Designing a nanobody against a DUF3791 protein

A lone tyrosine is the only aromatic residue on a mostly helical patch of a DUF3791 domain-containing protein from Coriobacteriia, where hydrophobic side chains mix with acidic and basic ones. That protein was the target of this nanobody design. All structures and outcomes described here were computed, not measured in a laboratory.

Target sequence: MGFLTGWCNEQTGCEGDYMAQSKNDAIFFVVWLLNHVAREWGKSTAETYRLLESVDIVSGYLYPSYDVLHAMGREALVEDVTLLARKRGLSV

Starting nanobody: AVQLQASGGGFVQPGGSLRLSCAASGFTKEYFLSGWFRQAPGKEREFVSYIRTSIDLTYYADSVKGRFTISRDNSKNTVYLQMNSLRAEDTATYYCAKVLQSDSGPYYSYSSYWGQGTQVTVSS

The predicted pose of the binder on its target:
């Protein structure tokens, strides 16, 4: 209920559209990164997601840190995720 | 509470140098990643450089490679951006950001924090 403020903000869902677009942007970023990590690991995107989430990287790192991470470069992100996965015990 | 202080901005002529600093306070654990970003008026925020502290991995945007150097001083919990050979296109407000680990759960969670900006103006 607190996502919209004022009547102008509820017309056609102005802030609602922004919130949906922001959520969609984060989802696109995560999917984009997963595809590149999967390519680096030689695995499917689905398997890569399962592995990363088994050590809480998608929900515990990627989404909470989206504001900083999405502004970084692809090569740096792929290496960063791989190193974190290894630190958390994955054989990748 | 975590607070980031970005400083070191100023006016400089093209070809000049500046060193930005990002000092952090309120940390209970070492930061995991620190980065520099910039935003010129009317433009989107743009990545400049980052450093991952556990392995000293650094990365730079193509537009600044060879001119800017990110570094850190663990004893002062401070990250620096040395900017050389400055150009008019480097004019922007520069922001530092850090990603920190949280102590909750069997795996660490992460949170991002942003400092206030410091203005860099490169003009003849």

Numbering runs sequentially along each chain, not by an antibody scheme. Each mutant was compared with the parent sequence, the best design up to that point.

F32Y/Q101E ranked better than the start and became the parent sequence. The starting nanobody had no reliable placement, but now its Y32, in CDR1, lay against target Y61 and L84, while E101, in CDR3, formed a salt bridge with target K87. An acid plausibly suited that lysine, though either replacement could have helped.

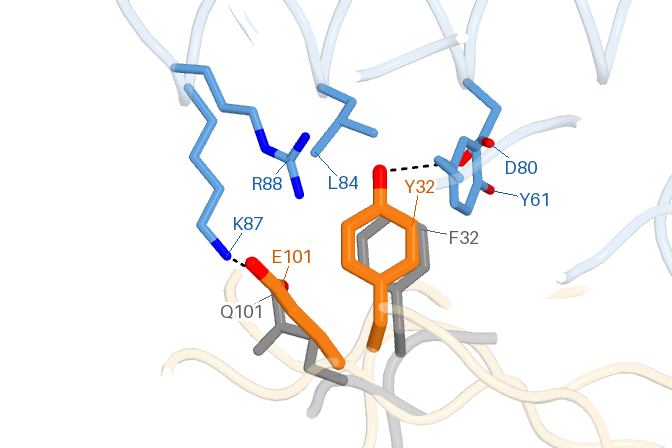
F32Y/Q101E near target Y61, D80, L84, K87 and R88, with old side chains gray, new ones orange and target residues blue. Throughout, dashed lines are the polar contacts of just the one model drawn; the text follows the consensus of the predictions, so the two can differ.

A97L/V99S/Y107K, all in CDR3, was disfavored by the calculation and could not be placed confidently. Binder A97 and V99 had both rested on target V68, while Y107 had grazed target D56. Crowding the valine or giving it a polar neighbor may have spoiled the fit.

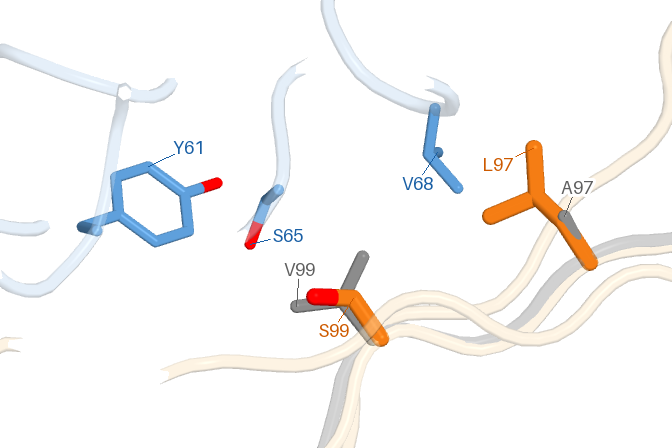
V99S and A97L laid onto the parent's pose, beside target Y61, S65 and V68.

E101Q/Y108Q/S112K ranked far worse, with no dependable pose. These CDR3 replacements removed the acid paired with target K87, the ring against target R88, and a serine that had hydrogen-bonded to target D67 and touched V68. Any of those losses could have mattered.

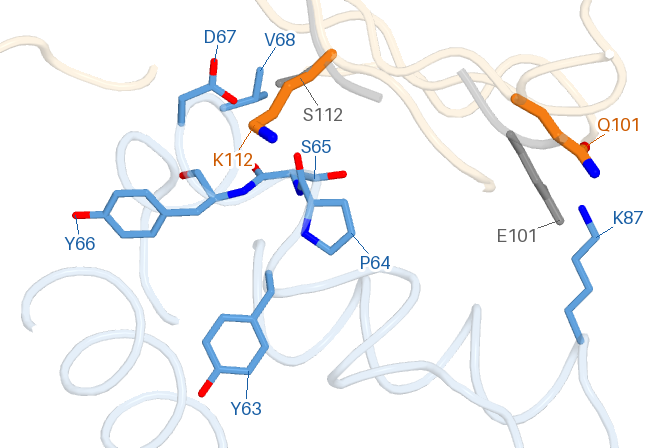
S112K and E101Q laid onto the parent's pose, near target S65, D67, V68 and K87.

L57S/P106G was far superior by the score and was carried forward. In CDR2, L57 had leaned on target E79, whereas S57 only brushed target L83. Position 106 in CDR3 had no stable contact either way. Binder Y32, S54 and S112 gained packing against target D80, K87 and S65, respectively, while Y110 lost contacts with target G60 and L84. The loops may have settled differently.

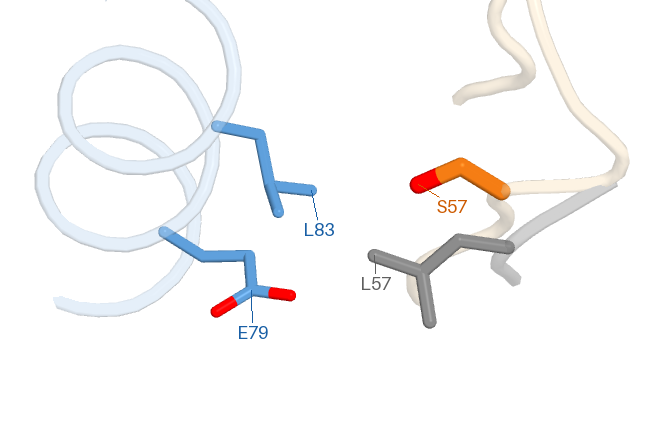
L57S beside target E79 and L83.

Y32V/R52N/V99L was far less likely to bind, by the model, and its placement was uncertain. Binder Y32 had hydrogen-bonded to target D80, and R52 in CDR2 had formed a salt bridge with it, so that acid probably lost valuable partners. Leucine also reshaped a side chain that had met target S65 and V68.

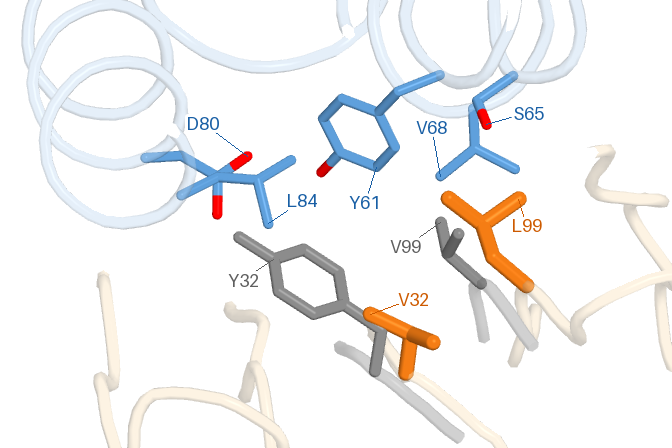
V99L and Y32V with target Y61, S65, V68, D80 and L84.

R52G/S57T ranked worse. Glycine gave up the arginine's salt bridge to target D80 and its packing against L83. Binder T57 now rested on that leucine, apparently too little compensation.

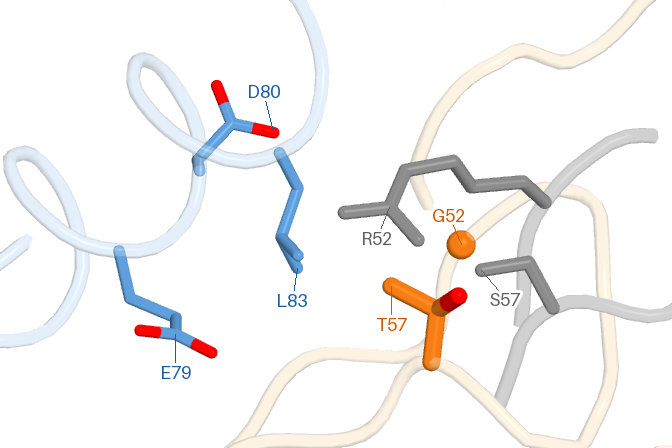
R52G/S57T near target E79, D80 and L83.

K29R/S54D/V99L was strongly disfavored by the calculation. Position 29 in CDR1 still lacked lasting contacts, D54 in CDR2 added a salt bridge to target K87, and L99 reached target Y61 as well as S65 and V68. However, the pose shifted, separating binder Y32 from target D80 and binder Y108 from target R88, which may have outweighed the gains.

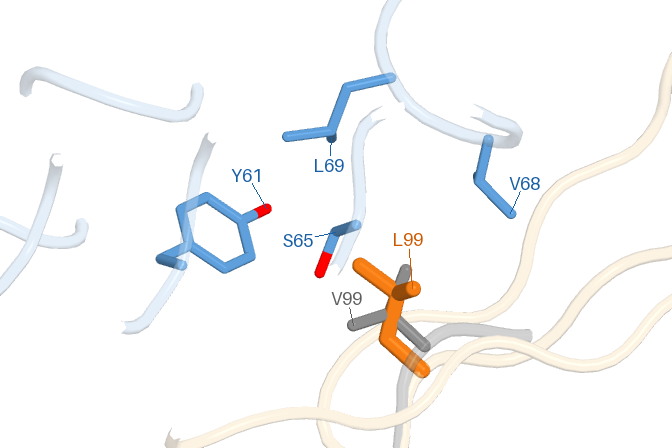
V99L among target Y61, S65, V68 and L69.

T53D/D103R ranked better and joined the parent sequence. Neither position, in CDR2 and CDR3 respectively, touched the target consistently before or after, and binder S54 lost its packing against target K87. The contacts did not explain the gain.

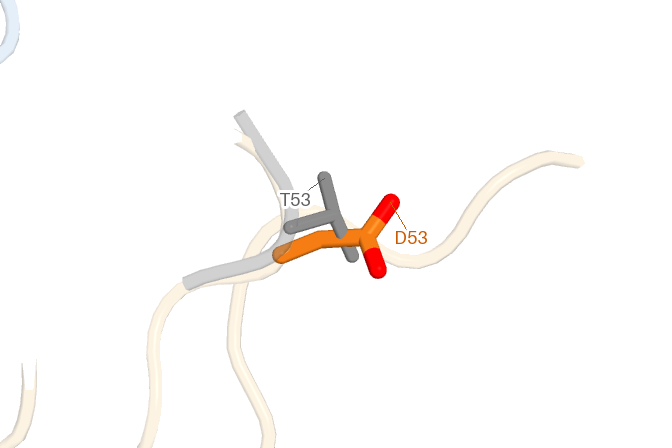
T53D, with no target residue close enough to draw.

Y32K/R52K proved inferior by the score. Both lysines formed salt bridges with target D80, K32 still met target Y61 and L84, and K52 still met target L83. Elsewhere, binder S112 left target S65 and framework W114 lost a hydrogen bond to the backbone of target D67. Matching the acid's charge was apparently not enough.

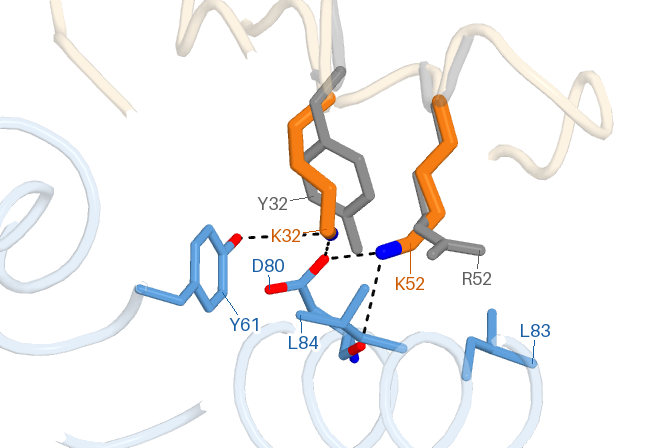
Y32K/R52K with target Y61, D80, L83 and L84.

Y31I, alone in CDR1, was favored by the calculation and kept. Neither side chain held a target contact, so the benefit was presumably indirect. Binder Y107 gained packing against target D56, while V99 lost its contact with target S65.

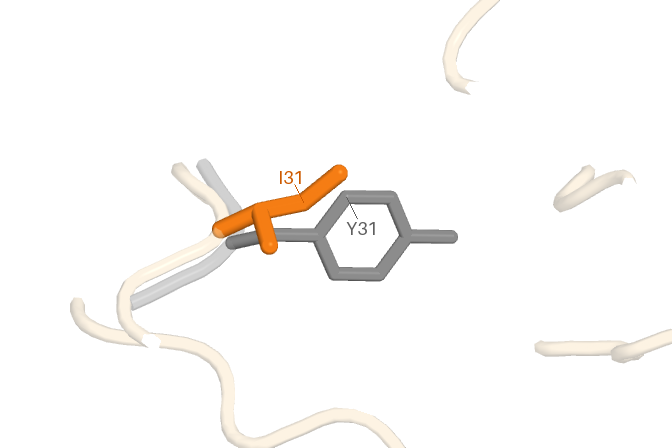
Y31I, with no target residue within drawing range.

L33M/Y110I/Y113M ranked far worse and yielded no trustworthy pose. In CDR3, Y110 had pressed against target Y61 and hydrogen-bonded to target R88, a dual role that an isoleucine side chain cannot fill. Binder L33 and Y113 had only skimmed the target, making Y110I the likeliest cause, though it was not isolated.

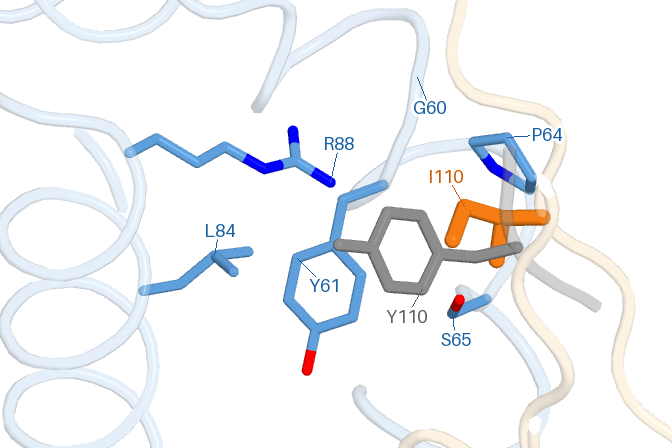
Y110I near target G60, Y61, L84 and R88.

Y32K/S54D/R103P was far inferior by the score. Binder K32 held none of the tyrosine's contacts with target Y61, D80 and L84, probably the main cost. Binder D54 merely touched target K87, where serine had made a hydrogen bond, and position 103 remained without a regular partner.

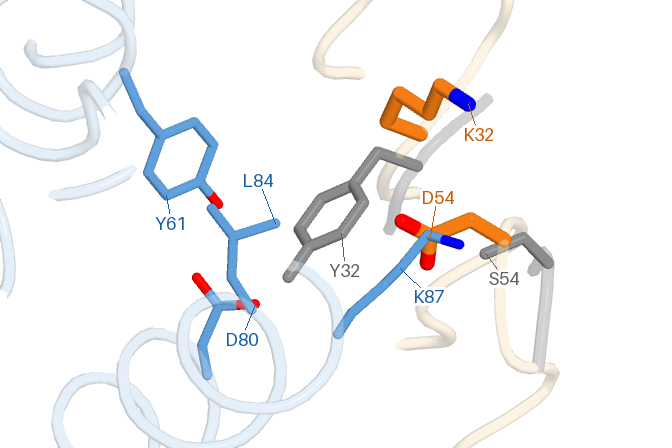
Y32K and S54D with target Y61, D80, L84 and K87.

L33I/Y110I/S112I was much less likely to bind, by the model, which found no convincing placement. Binder L33 had made only glancing contact, but the tyrosine linking target Y61 and R88 was again removed. Isoleucine may also have been too bulky where binder S112 had fitted against target S65 and V68.

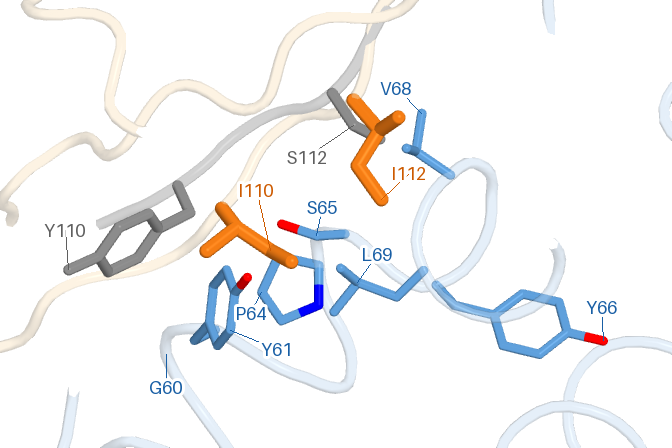
Y110I and S112I laid onto the parent's pose, near target Y61, S65 and V68.

Y59V, a single CDR2 replacement, ranked far worse. The tyrosine had spanned target E75, A76 and E79, whereas valine reached only A76. Binder Y50 also lost its hold on target D80, and S54 its hydrogen bond to target K87. The ring seemed both to cover the helix and to support neighboring contacts.

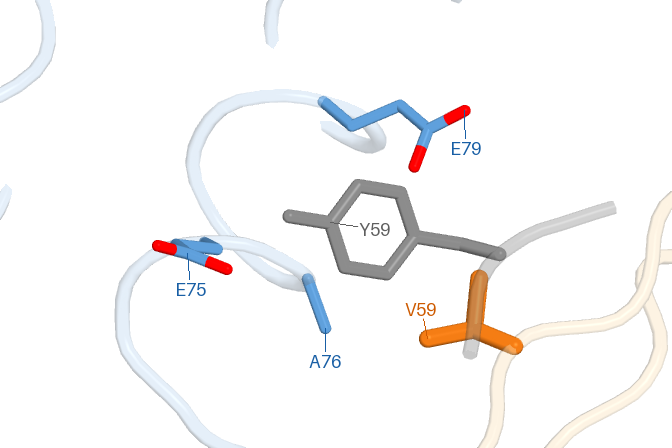
Y59V beside target E75, A76 and E79.

S109A/Y113L, in CDR3, was disfavored by the calculation. Alanine lost a faint contact with target G60. Position 113 traded a light touch on target V68 for packing against E10 and Q11, and binder K29 paired with target E10. These additions apparently did not offset binder S112 leaving target S65 and W114 losing its hydrogen bond to target D67.

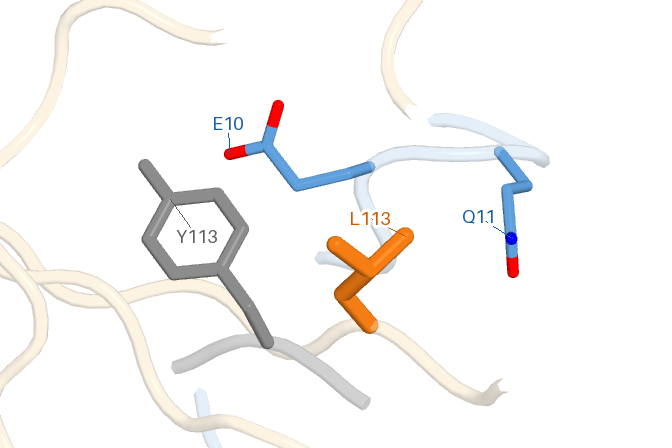
Y113L beside target E10 and Q11.

Y50R/Y110W came out far inferior by the score. In CDR2, Y50 had covered target M72, A76 and D80, hydrogen-bonding to the backbone of the last two. Arginine kept only M72 and added a salt bridge to target E79. Binder W110 lay against target G60, Y61 and L84 but lacked the hydrogen bond to R88. Losing the tyrosines' hydrogen bonds may have been costly.

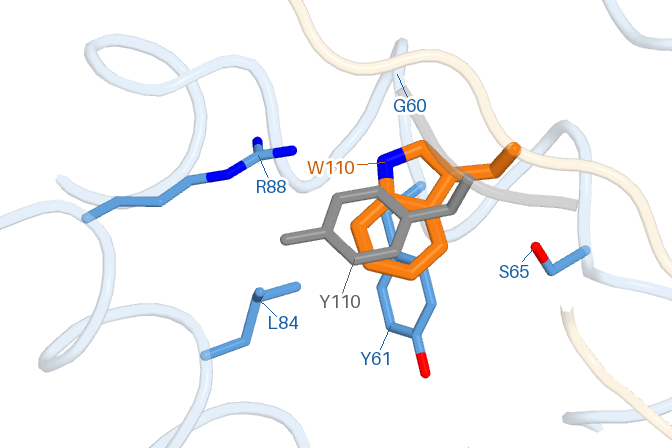
Y110W with target G60, Y61, S65, L84 and R88.

K29F/S54D/V99I was more likely to bind, by the model, and became the parent sequence. Where V99 had met only target V68, I99 also reached Y61, S65 and L69. Binder D54 turned a hydrogen bond with target K87 into a salt bridge, and F29 had no persistent contact. Binder R52 left target L83 and sat near the like-charged K87. The contrast with K29R/S54D/V99L suggested that isoleucine, branched near the backbone like valine, fitted where leucine did not, although position 29 also differed.

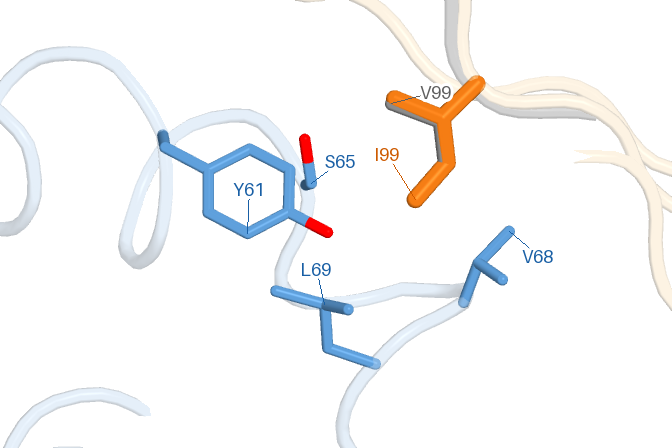
V99I among target Y61, S65, V68 and L69.

Y59W/S112N ranked worse. Tryptophan retained target E75 and A76 but lost E79. Binder N112 kept the serine's packing and added hydrogen bonds to the backbone of target P64 and V68. The lost contact or the extra bulk may have outweighed those bonds.

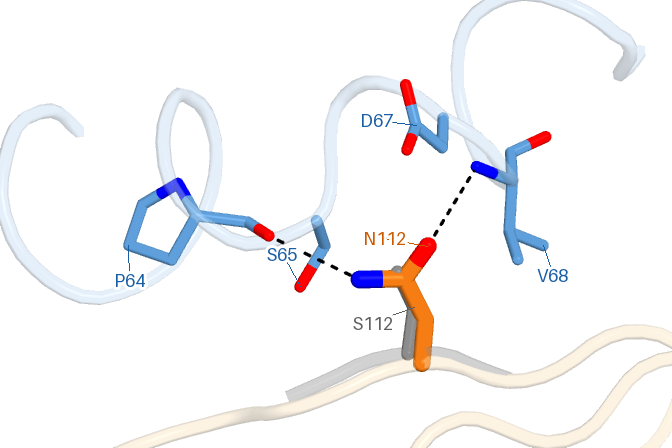
S112N near target P64, S65, D67 and V68.

The best design overall carried K29F/Y31I/F32Y/T53D/S54D/L57S/V99I/Q101E/D103R/P106G. It ranked far better than the start and had a confidently predicted interface.

Final nanobody: AVQLQASGGGFVQPGGSLRLSCAASGFTFEIYLSGWFRQAPGKEREFVSYIRDDIDSTYYADSVKGRFTISRDNSKNTVYLQMNSLRAEDTATYYCAKILESRSGGYYSYSSYWGQGTQVTVSS

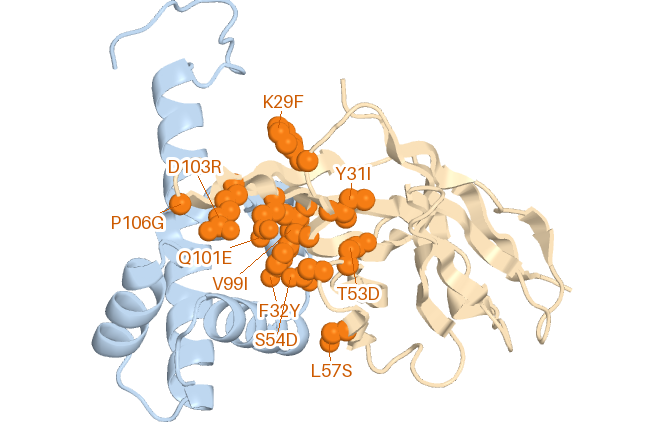
The final complex, with the target pale blue, the binder pale orange and side chains that differ from the start as orange spheres.

Against this target, the predictions favored binder tyrosines at 32, 50 and 110, which combined packing with hydrogen bonds around target Y61, D80 and R88, and another at 59 across target E75, A76 and E79. They favored arginine at 52 for target D80, and acids at 54 and 101 facing the basic K87 and R88 region. Around target V68, the preferred binder residues were isoleucine at 99 and small side chains at 97 and 112, with framework F37, F47 and W114 covering the hydrophobic surface around target V68, A71 and M72.

The calculations argued against replacing those tyrosines, even with tryptophan, removing the charge at binder 52 or 101, enlarging 97 or 112, or putting leucine or serine at 99. Of these cautions, only the one about Y59 rested on a lone replacement. New salt bridges did not rescue mutants that gave up established packing and hydrogen bonds.